A proline in a loop near the end of the target chain is the landmark of this site, with side chains from the starting binder's second helix gathered around its ring. The target is ureidoglycolate hydrolase from Pseudomonadota, and the binder is an 80-residue helical minibinder. All structures and outcomes here are computed predictions, and none has been tested by experiment.

Target sequence: MANIILEPISANAFAPFGQLLPLGHGQTRVELIDELHNGRDSARPRLSVVEVPPTTFPLMVAEMERHIFSSQVFMPCYGESYMVLVAQHGDDDLPDLATLRAFRVPTHFGIHYHPDTWHYPITACGQPARFVVLTFINGTRTDEQFVPLSEAITVIDERGNAIRQ

Starting binder: GMSLEEQEKFLEEKIEALHDKKEVVEEKIYDAMGELARKGGESEEIAAEIERLSKEFEKIQAEIQYYARLLFQVRKALAQ

The predicted pose of the binder on its target:
């Protein structure tokens, strides 16, 4: 699968990878406490704020990462939309590229990754975006794993094809 | 030249260094965006710096993907 087109996110489509978190107007309390996963006694919550610049499309991807022992939450503070590129865990400690999905997510939704979900770093679309991020870490090399992909993937944003950079 | 094992180690270290460099650039972007916001978005100088840093970020990301492709080929060769 060499090319993949950004698609709108939905809770059903995202369910194998994690949870879509509605942050929009009219929402009541959304409880995450039973969904948060810390798989190591030595790990502690890391709550941080990150700012990511927008990217241009097409985007070539040849590396993904996972957090084997931790869920991960991204709550947007501002921005327009962002890309979530995900795959389920496959054989031989590699992502299963047959499950690869590329989602465009509006910033009135956050996301939560299950542990062991392969992903590309959060990438803003069109405008910069800021996120509150929660992960459980212990500062060791087992906090995250990066792997090269068996083939490079080109992510295409047909909505943004008028962007000529 | 370098053995396949030496090539693998070199590429792993290169990619790790690029991830570290990307984090530094992310911190600089975060700081610059904060400064621009404190000036009400009214600084051409800060906006230009953010654009320069954003291009640097994109370049680092592209380098990571380039070296990741090479690392896959080296690991494939080692597995044979």
């Amino acid at each position: 699968m060499a090319n993949i087109i950004l698609e709108p996110i939905s809770a059903n489509a995202f369910a194998p990878f994690g949870q879509l978190l509605p942050l929009g107007h009219g929402q009541t309390r959304v409880e995450l406490i039973d969904e948060l996963h810390n798989g190591r006694d030595s790990a502690r919550p890391r709550l941080s704020v990150v700012e990511v610049p927008p990217t241009t499309f097409p985007l070539m991807v040849a590396e993904m990462e996972r957090h084997i022992f931790s869920s991960q939450v991204f709550m947007p503070c501002y921005g327009e939309s962002y890309m979530v590129l995900v795959a389920q865990h496959g054989d031989d400690d590699l992502p299963d590229l047959a499950t690869l999905r590329a989602f465009r997510v509006p910033t009135h939704f956050g996301i939560h990754y299950h542990p062991d979900t392969w992903h590309y770093p959060i990438t803003a679309c069109g405008q910069p975006a800021r996120f509150v991020v929660l992960t459980f870490i212990n500062g060791t090399r087992t906090d995250e794993q990066f792997v090269p992909l068996s083939e490079a993937i080109t992510v295409i944003d047909e909505r943004g094809n008028a962007i000529r950079q | 030249g370098m053995s396949l094992e030496e090539q693998e180690k070199f590429l792993e270290e290169k990619i790790e260094a690029l991830h570290d460099k990307k984090e530094v650039v992310e911190e600089k972007i975060y700081d610059a965006m904060g400064e621009l916001a404190r000036k009400g978005g009214e600084s051409e100088e800060i906006a230009a710096e953010i654009e320069r840093l954003s291009k640097e970020f994109e370049k680092i990301q592209a380098e990571i993907q380039y070296y990741a492709r090479l690392l896959f080929q080296v690991r494939k060769a080692l597995a044979q």

Each design is made from, and compared with, the best binder so far, called the parent. Changes always refer to binder residues.

## Design 1: positions 26 and 69

Applied to the parent, Glu26Asp/Arg69Phe is predicted to strongly disfavor binding. Binder Glu26, on helix 1, has no steady partner, while Arg69, on helix 2, lies against target Ala62 and Ala152. The variant cannot be placed reliably on the target, so its contacts offer no explanation.

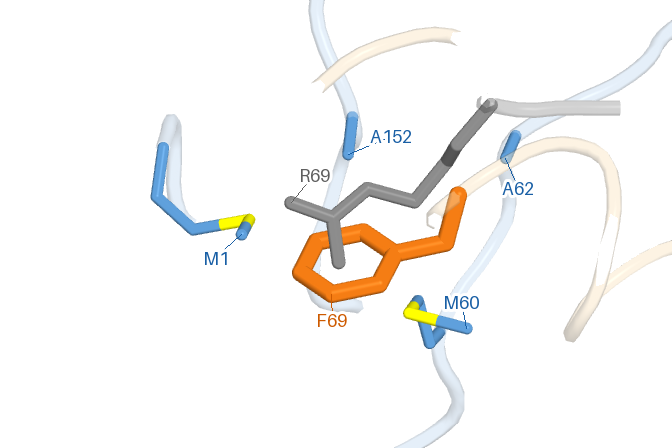
Arg69Phe near target Met1, Met60, Ala62 and Ala152, with the old side chain gray, the new one orange and target residues blue. Throughout, dashed lines are the polar contacts of just the one model drawn; the description keeps to bonds found in a majority of the models.

## Design 2: positions 26 and 58

All told, the Glu26Asp/Glu58Tyr variant is predicted to bind far more weakly. The parent's Glu58 hydrogen-bonds to target Thr56, and the variant finds no dependable pose. Both designs so far share Glu26Asp, which casts suspicion on aspartate, a poor helix former, but neither isolates it.

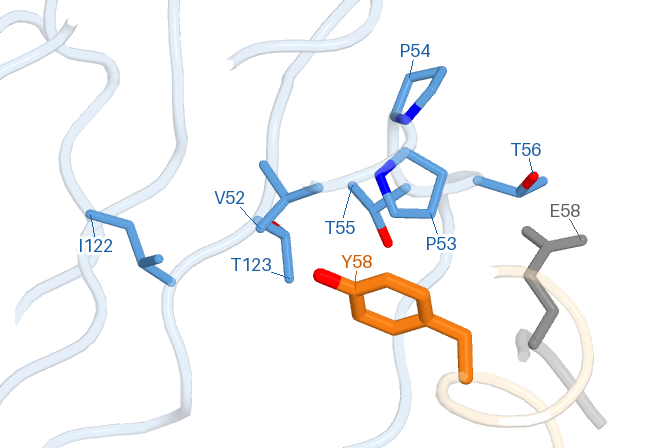
Glu58Tyr near target Pro53, Thr55 and Thr56.

## Design 3: positions 58 and 65

In this binder, Glu58Leu/Gln65Arg sharply reduces predicted binding. Binder Gln65 rests on target Met60 and Val61 and hydrogen-bonds to the backbone of Ala62 and Glu63. The variant's placement is uncertain, but arginine may fit that backbone poorly, and leucine cannot reproduce the hydrogen bonds to target Thr56.

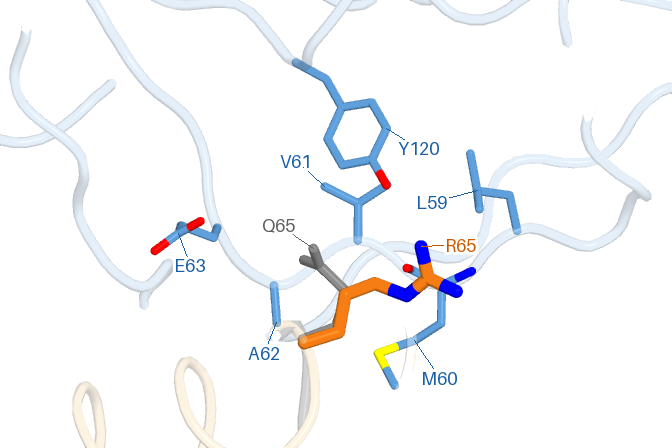
Gln65Arg laid onto the parent's pose, near target Val61, Ala62 and Glu63.

## Design 4: positions 69 and 72

The Arg69Phe/Phe72Ile form is predicted to grip the target far more tightly. Where Arg69 met target Ala62 and Ala152, Phe69 meets Met1, Met60 and Ala152. Where Phe72 lay on target Pro148, Leu149 and Ser150, Ile72 settles among Ala62, Leu149, Glu151 and Ala152. An aromatic ring suits flexible methionines, and the two new side chains may fill this largely nonpolar patch together.

The pose shifts too. Binder Ile29 leaves target Pro53, and Tyr30 leaves Val49 and Glu51, while binder His19, Glu58 and Gln65 gain packing against target Glu63, Pro53 and Tyr120, respectively. Both changes are carried forward in the new parent.

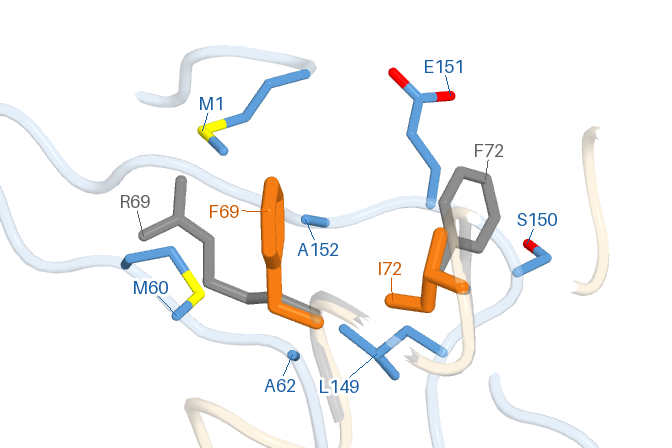
Arg69Phe/Phe72Ile near target Met60, Ala62, Leu149 and Ala152, with the old binder laid onto the new pose.

## Design 5: positions 72 and 76

The Ile72Tyr/Lys76Tyr variant shows much poorer predicted binding. Binder Tyr72 reaches target Leu149 and Ser150, hydrogen-bonding to the latter's backbone, but gives up Ala62, Glu151 and Ala152. Binder Tyr76 loses lysine's faint contact with that loop. The new bond apparently cannot repay the lost packing.

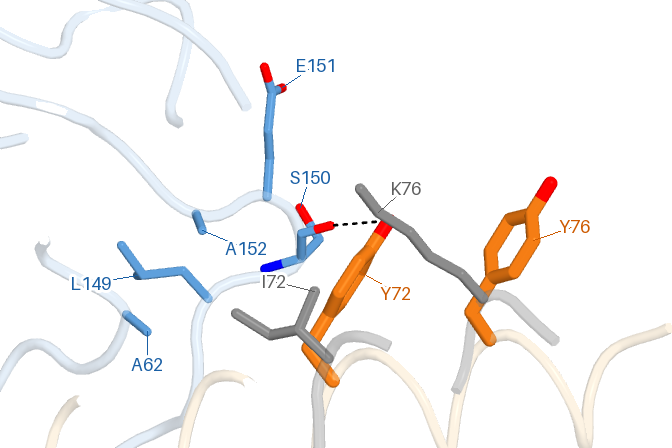
Ile72Tyr/Lys76Tyr near target Ala62 and Leu149 through Ala152.

## Design 6: positions 71 and 75

Applied to the parent, Leu71Met/Arg75Phe disfavors modelled binding. Methionine keeps leucine's contact with target Pro148, and phenylalanine leans on the same ring, which arginine only grazed. Binder His19, however, stops packing against target Glu63. More contact around the proline need not improve the whole interface.

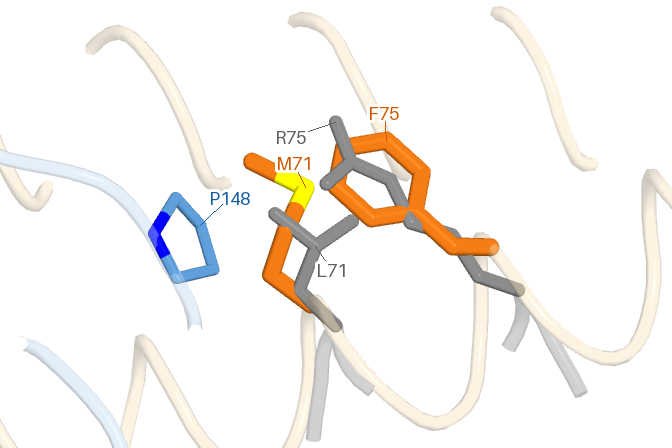
Leu71Met/Arg75Phe beside target Pro148.

## Design 7: positions 20 and 65

All told, the Asp20Trp/Gln65Ile variant is expected to bind far more weakly. No reliable pose emerges. Isoleucine cannot make glutamine's hydrogen bonds to the backbone of target Ala62 and Glu63, a likely cost, although replacing an aspartate near target Arg141 with bulky tryptophan may also matter.

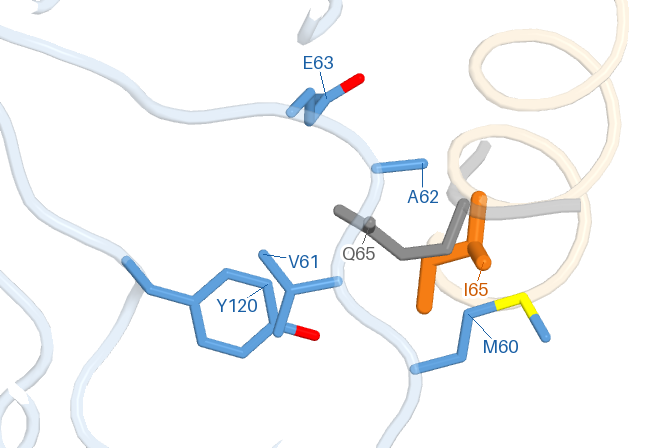
Gln65Ile near target Ala62, Glu63 and Tyr120.

## Design 8: positions 16 and 72

In this binder, Glu16Asp/Ile72Asn greatly reduces computed binding. The parent's Glu16 only brushes target Arg141, whereas Ile72 is well seated between target Ala62 and the Leu149 loop. Polar asparagine probably suits that seat poorly, though the variant's pose is too uncertain to confirm it.

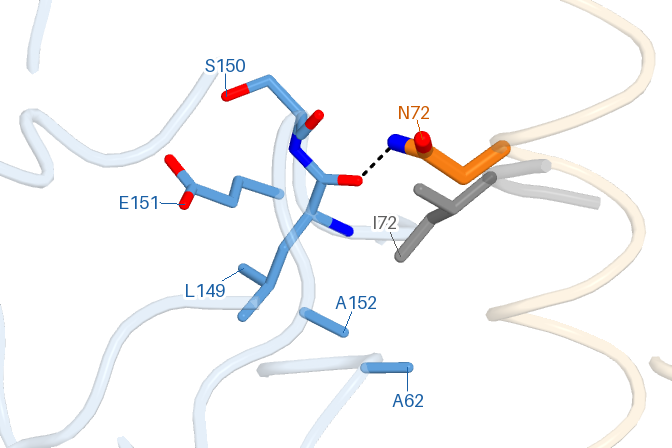
Ile72Asn near target Ala62, Leu149 and Ala152.

## Design 9: positions 66 and 68

The Tyr66Phe/Ala68Lys form is predicted to grip far less tightly. Binder Tyr66 hardly reaches target Met60, but Ala68 sits directly against target Ala62. The variant has no trustworthy placement, plausibly because a long, charged lysine cannot fit where a methyl group did.

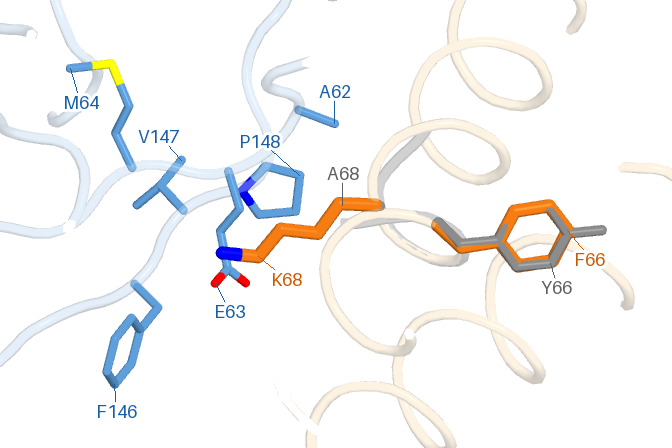
Tyr66Phe/Ala68Lys laid onto the parent's pose, near target Ala62, Phe146 and Pro148.

## Design 10: positions 68 and 75

The Ala68Arg/Arg75Phe variant shows poorer predicted binding. It adopts a different pose in which neither new side chain has a steady partner, so alanine's contact with target Ala62 and arginine's light touch on Pro148 are gone. Crowding at binder position 68 is again a reasonable inference.

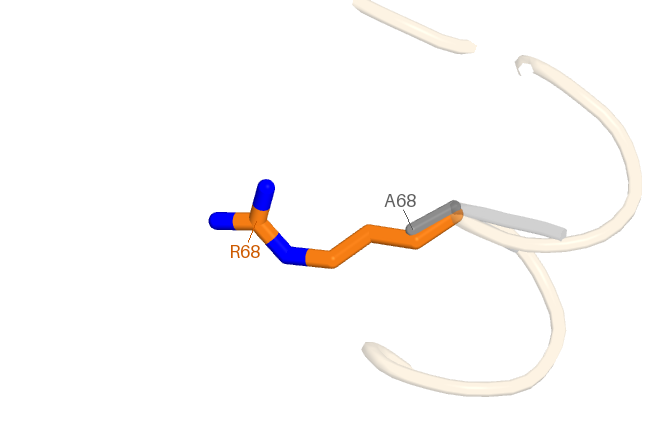
Ala68Arg with the old binder laid onto the new pose and no target residue close enough to draw.

## Design 11: positions 58 and 72

Applied to the parent, Glu58Gln/Ile72Ser strongly disfavors predicted binding. Glutamine lies on target Pro53 as glutamate did. Serine, however, only skims target Leu149 and Ser150, so the loss of isoleucine's nonpolar bulk is the likelier cause.

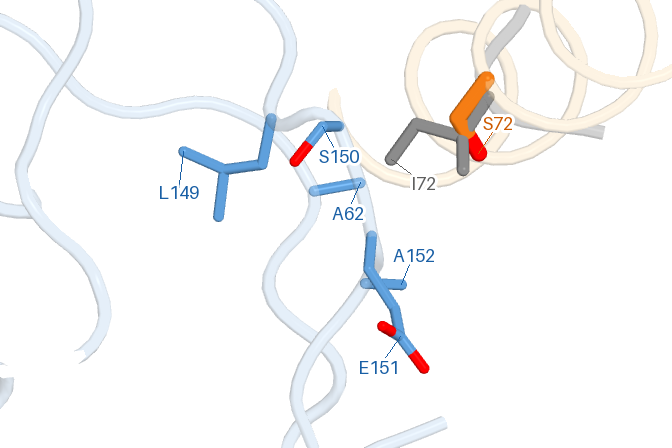
Ile72Ser near target Ala62, Leu149 and Ser150.

## Design 12: positions 71 and 76

All told, the Leu71Ala/Lys76Glu variant is predicted to bind more weakly. Alanine scarcely reaches target Pro148, which leucine covered. Binder position 76 stays peripheral, but now carries a negative charge near a loop bearing target Glu151. Either change could contribute.

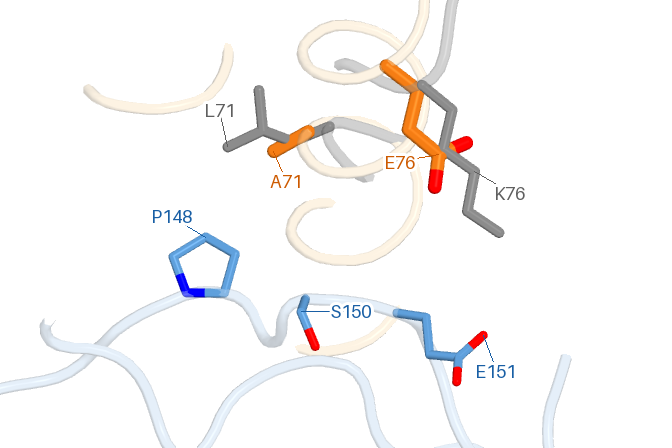
Leu71Ala/Lys76Glu near target Pro148, Ser150 and Glu151.

## Design 13: positions 23 and 58

In this binder, Glu23Phe/Glu58Tyr boosts predicted binding. Binder Glu23 had no steady partner, whereas Phe23 lies along target Gly139, Thr140 and Arg141. Tyr58 keeps the contact with target Pro53, and binder Gln61 gains one with target Pro121. Aromatic rings pack well on both loop backbone and proline, so either may help. Both changes pass into the new parent.

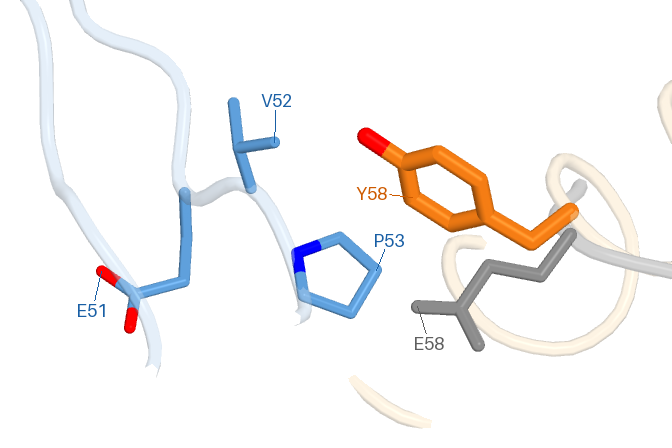
Glu58Tyr beside target Glu51, Val52 and Pro53.

## Design 14: positions 16 and 19

The Glu16Pro/His19Phe form is expected to grip far less tightly. In this parent, Glu16 forms a salt bridge with target Arg141, and His19 hydrogen-bonds to target Glu63. Both replacements touch target Phe146, but neither keeps those polar links, and proline may disturb helix 1.

Binder Gln65 also loses its bond to the target's Glu63 backbone, and binder Phe23 and Phe69 let go of target Arg141 and Met1. Gains elsewhere, including a salt bridge from binder Lys22 to target Glu65, evidently do not compensate.

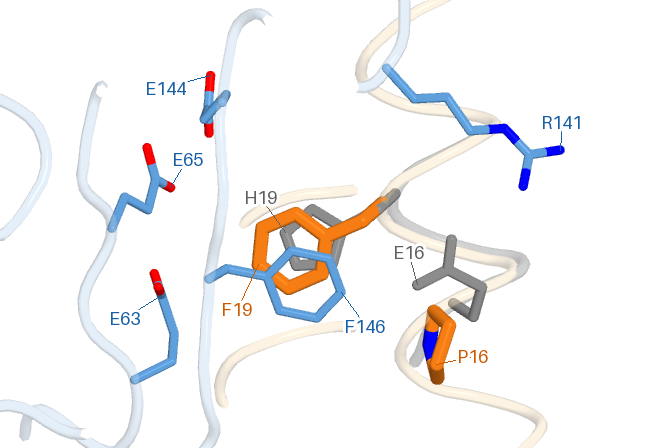
Glu16Pro/His19Phe near target Glu63, Glu65, Arg141 and Phe146.

## Design 15: positions 33 and 69

The Met33Ile/Phe69Ile variant shows poorer computed binding. Binder position 33 only grazes target Val49 either way. Ile69 touches target Met60 and Ala62 but misses Met1 and Ala152, suggesting that the ring's reach matters.

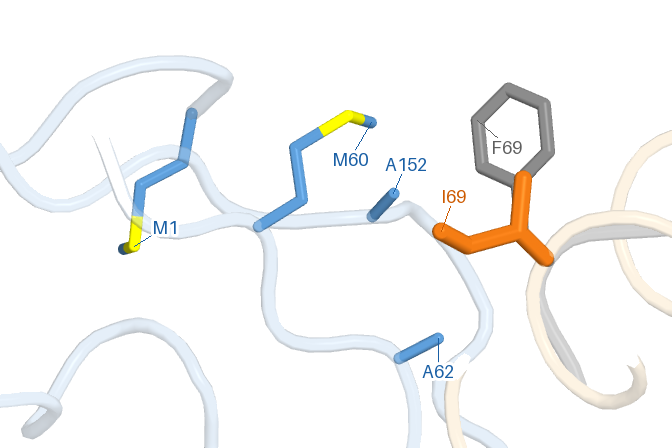
Phe69Ile near target Met1, Met60, Ala62 and Ala152.

## Design 16: positions 68 and 75

Applied to the parent, Ala68Leu/Arg75Asp is predicted to strongly disfavor binding. Leucine adds target Glu63 and Pro148 to the Ala62 contact, while aspartate merely brushes Ser150. Binder His19, Tyr58 and Gln61 lose packing, and binder Glu27 comes close to the like charge of target Asp143. The larger residue at 68 may wedge the partners out of alignment.

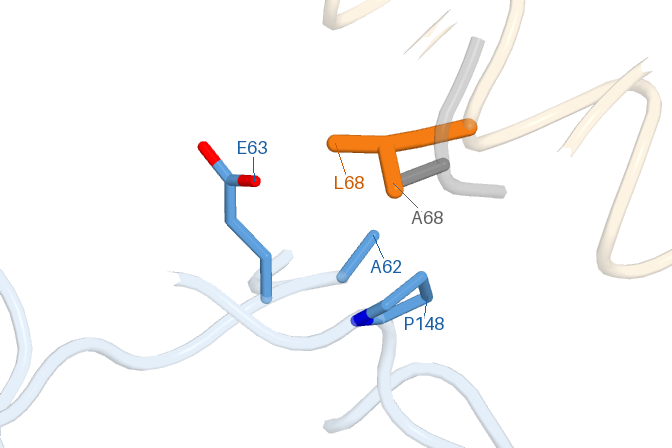
Ala68Leu near target Ala62, Glu63 and Pro148.

## Design 17: positions 61 and 71

All told, the Gln61Asp/Leu71Ser variant is predicted to bind far more weakly. Aspartate loses glutamine's contact with target Pro121, and serine retains little of leucine's with Pro148. Uncovering both prolines probably outweighs a new hydrogen bond from binder Tyr58 to the backbone of target Glu51.

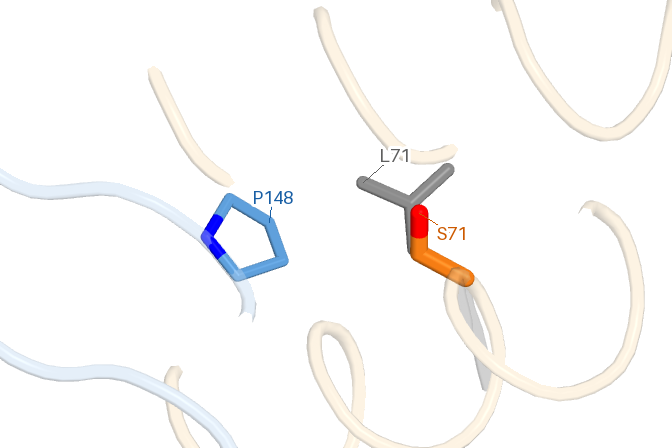
Leu71Ser beside target Pro148.

## What this target wants

The best binder is design 13, which carries Glu23Phe/Glu58Tyr/Arg69Phe/Phe72Ile. Its predicted binding is far better than the start's, and its interface is modelled with confidence.

Final binder: GMSLEEQEKFLEEKIEALHDKKFVVEEKIYDAMGELARKGGESEEIAAEIERLSKEFYKIQAEIQYYAFLLIQVRKALAQ

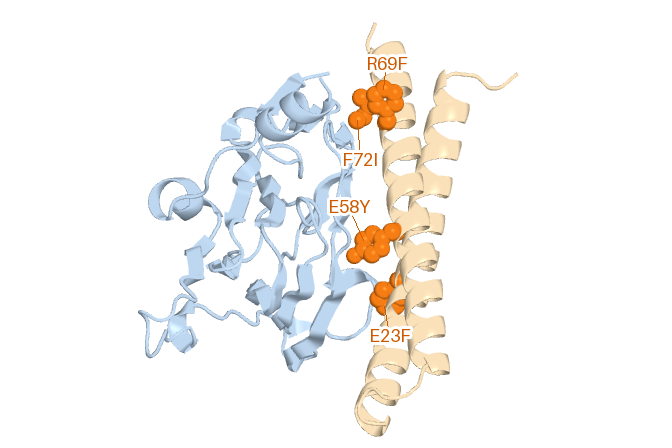
The final complex, with the target pale blue, the binder pale orange and side chains that differ from the start as orange spheres.

The predictions favor a nonpolar cluster on binder helix 2: phenylalanine at 69 against the target's methionines, isoleucine at 72 between target Ala62 and Leu149, leucine at 71 over target Pro148, and a small alanine at 68. Beside it, they favor polar partners, with binder Gln65 bonding to the target backbone, His19 to target Glu63, and Glu16 and Asp20 pairing with target Arg141. Farther out, they favor aromatic rings at binder positions 23 and 58, and glutamine at 61 against target Pro121.

They disfavor designs with bulk at binder position 68, tyrosine or small polar residues at 72, short side chains at 71, aspartate at 26, or replacements for Gln65 or the Glu16 and His19 pair. Because every design makes two changes at once, each single-position preference remains an inference.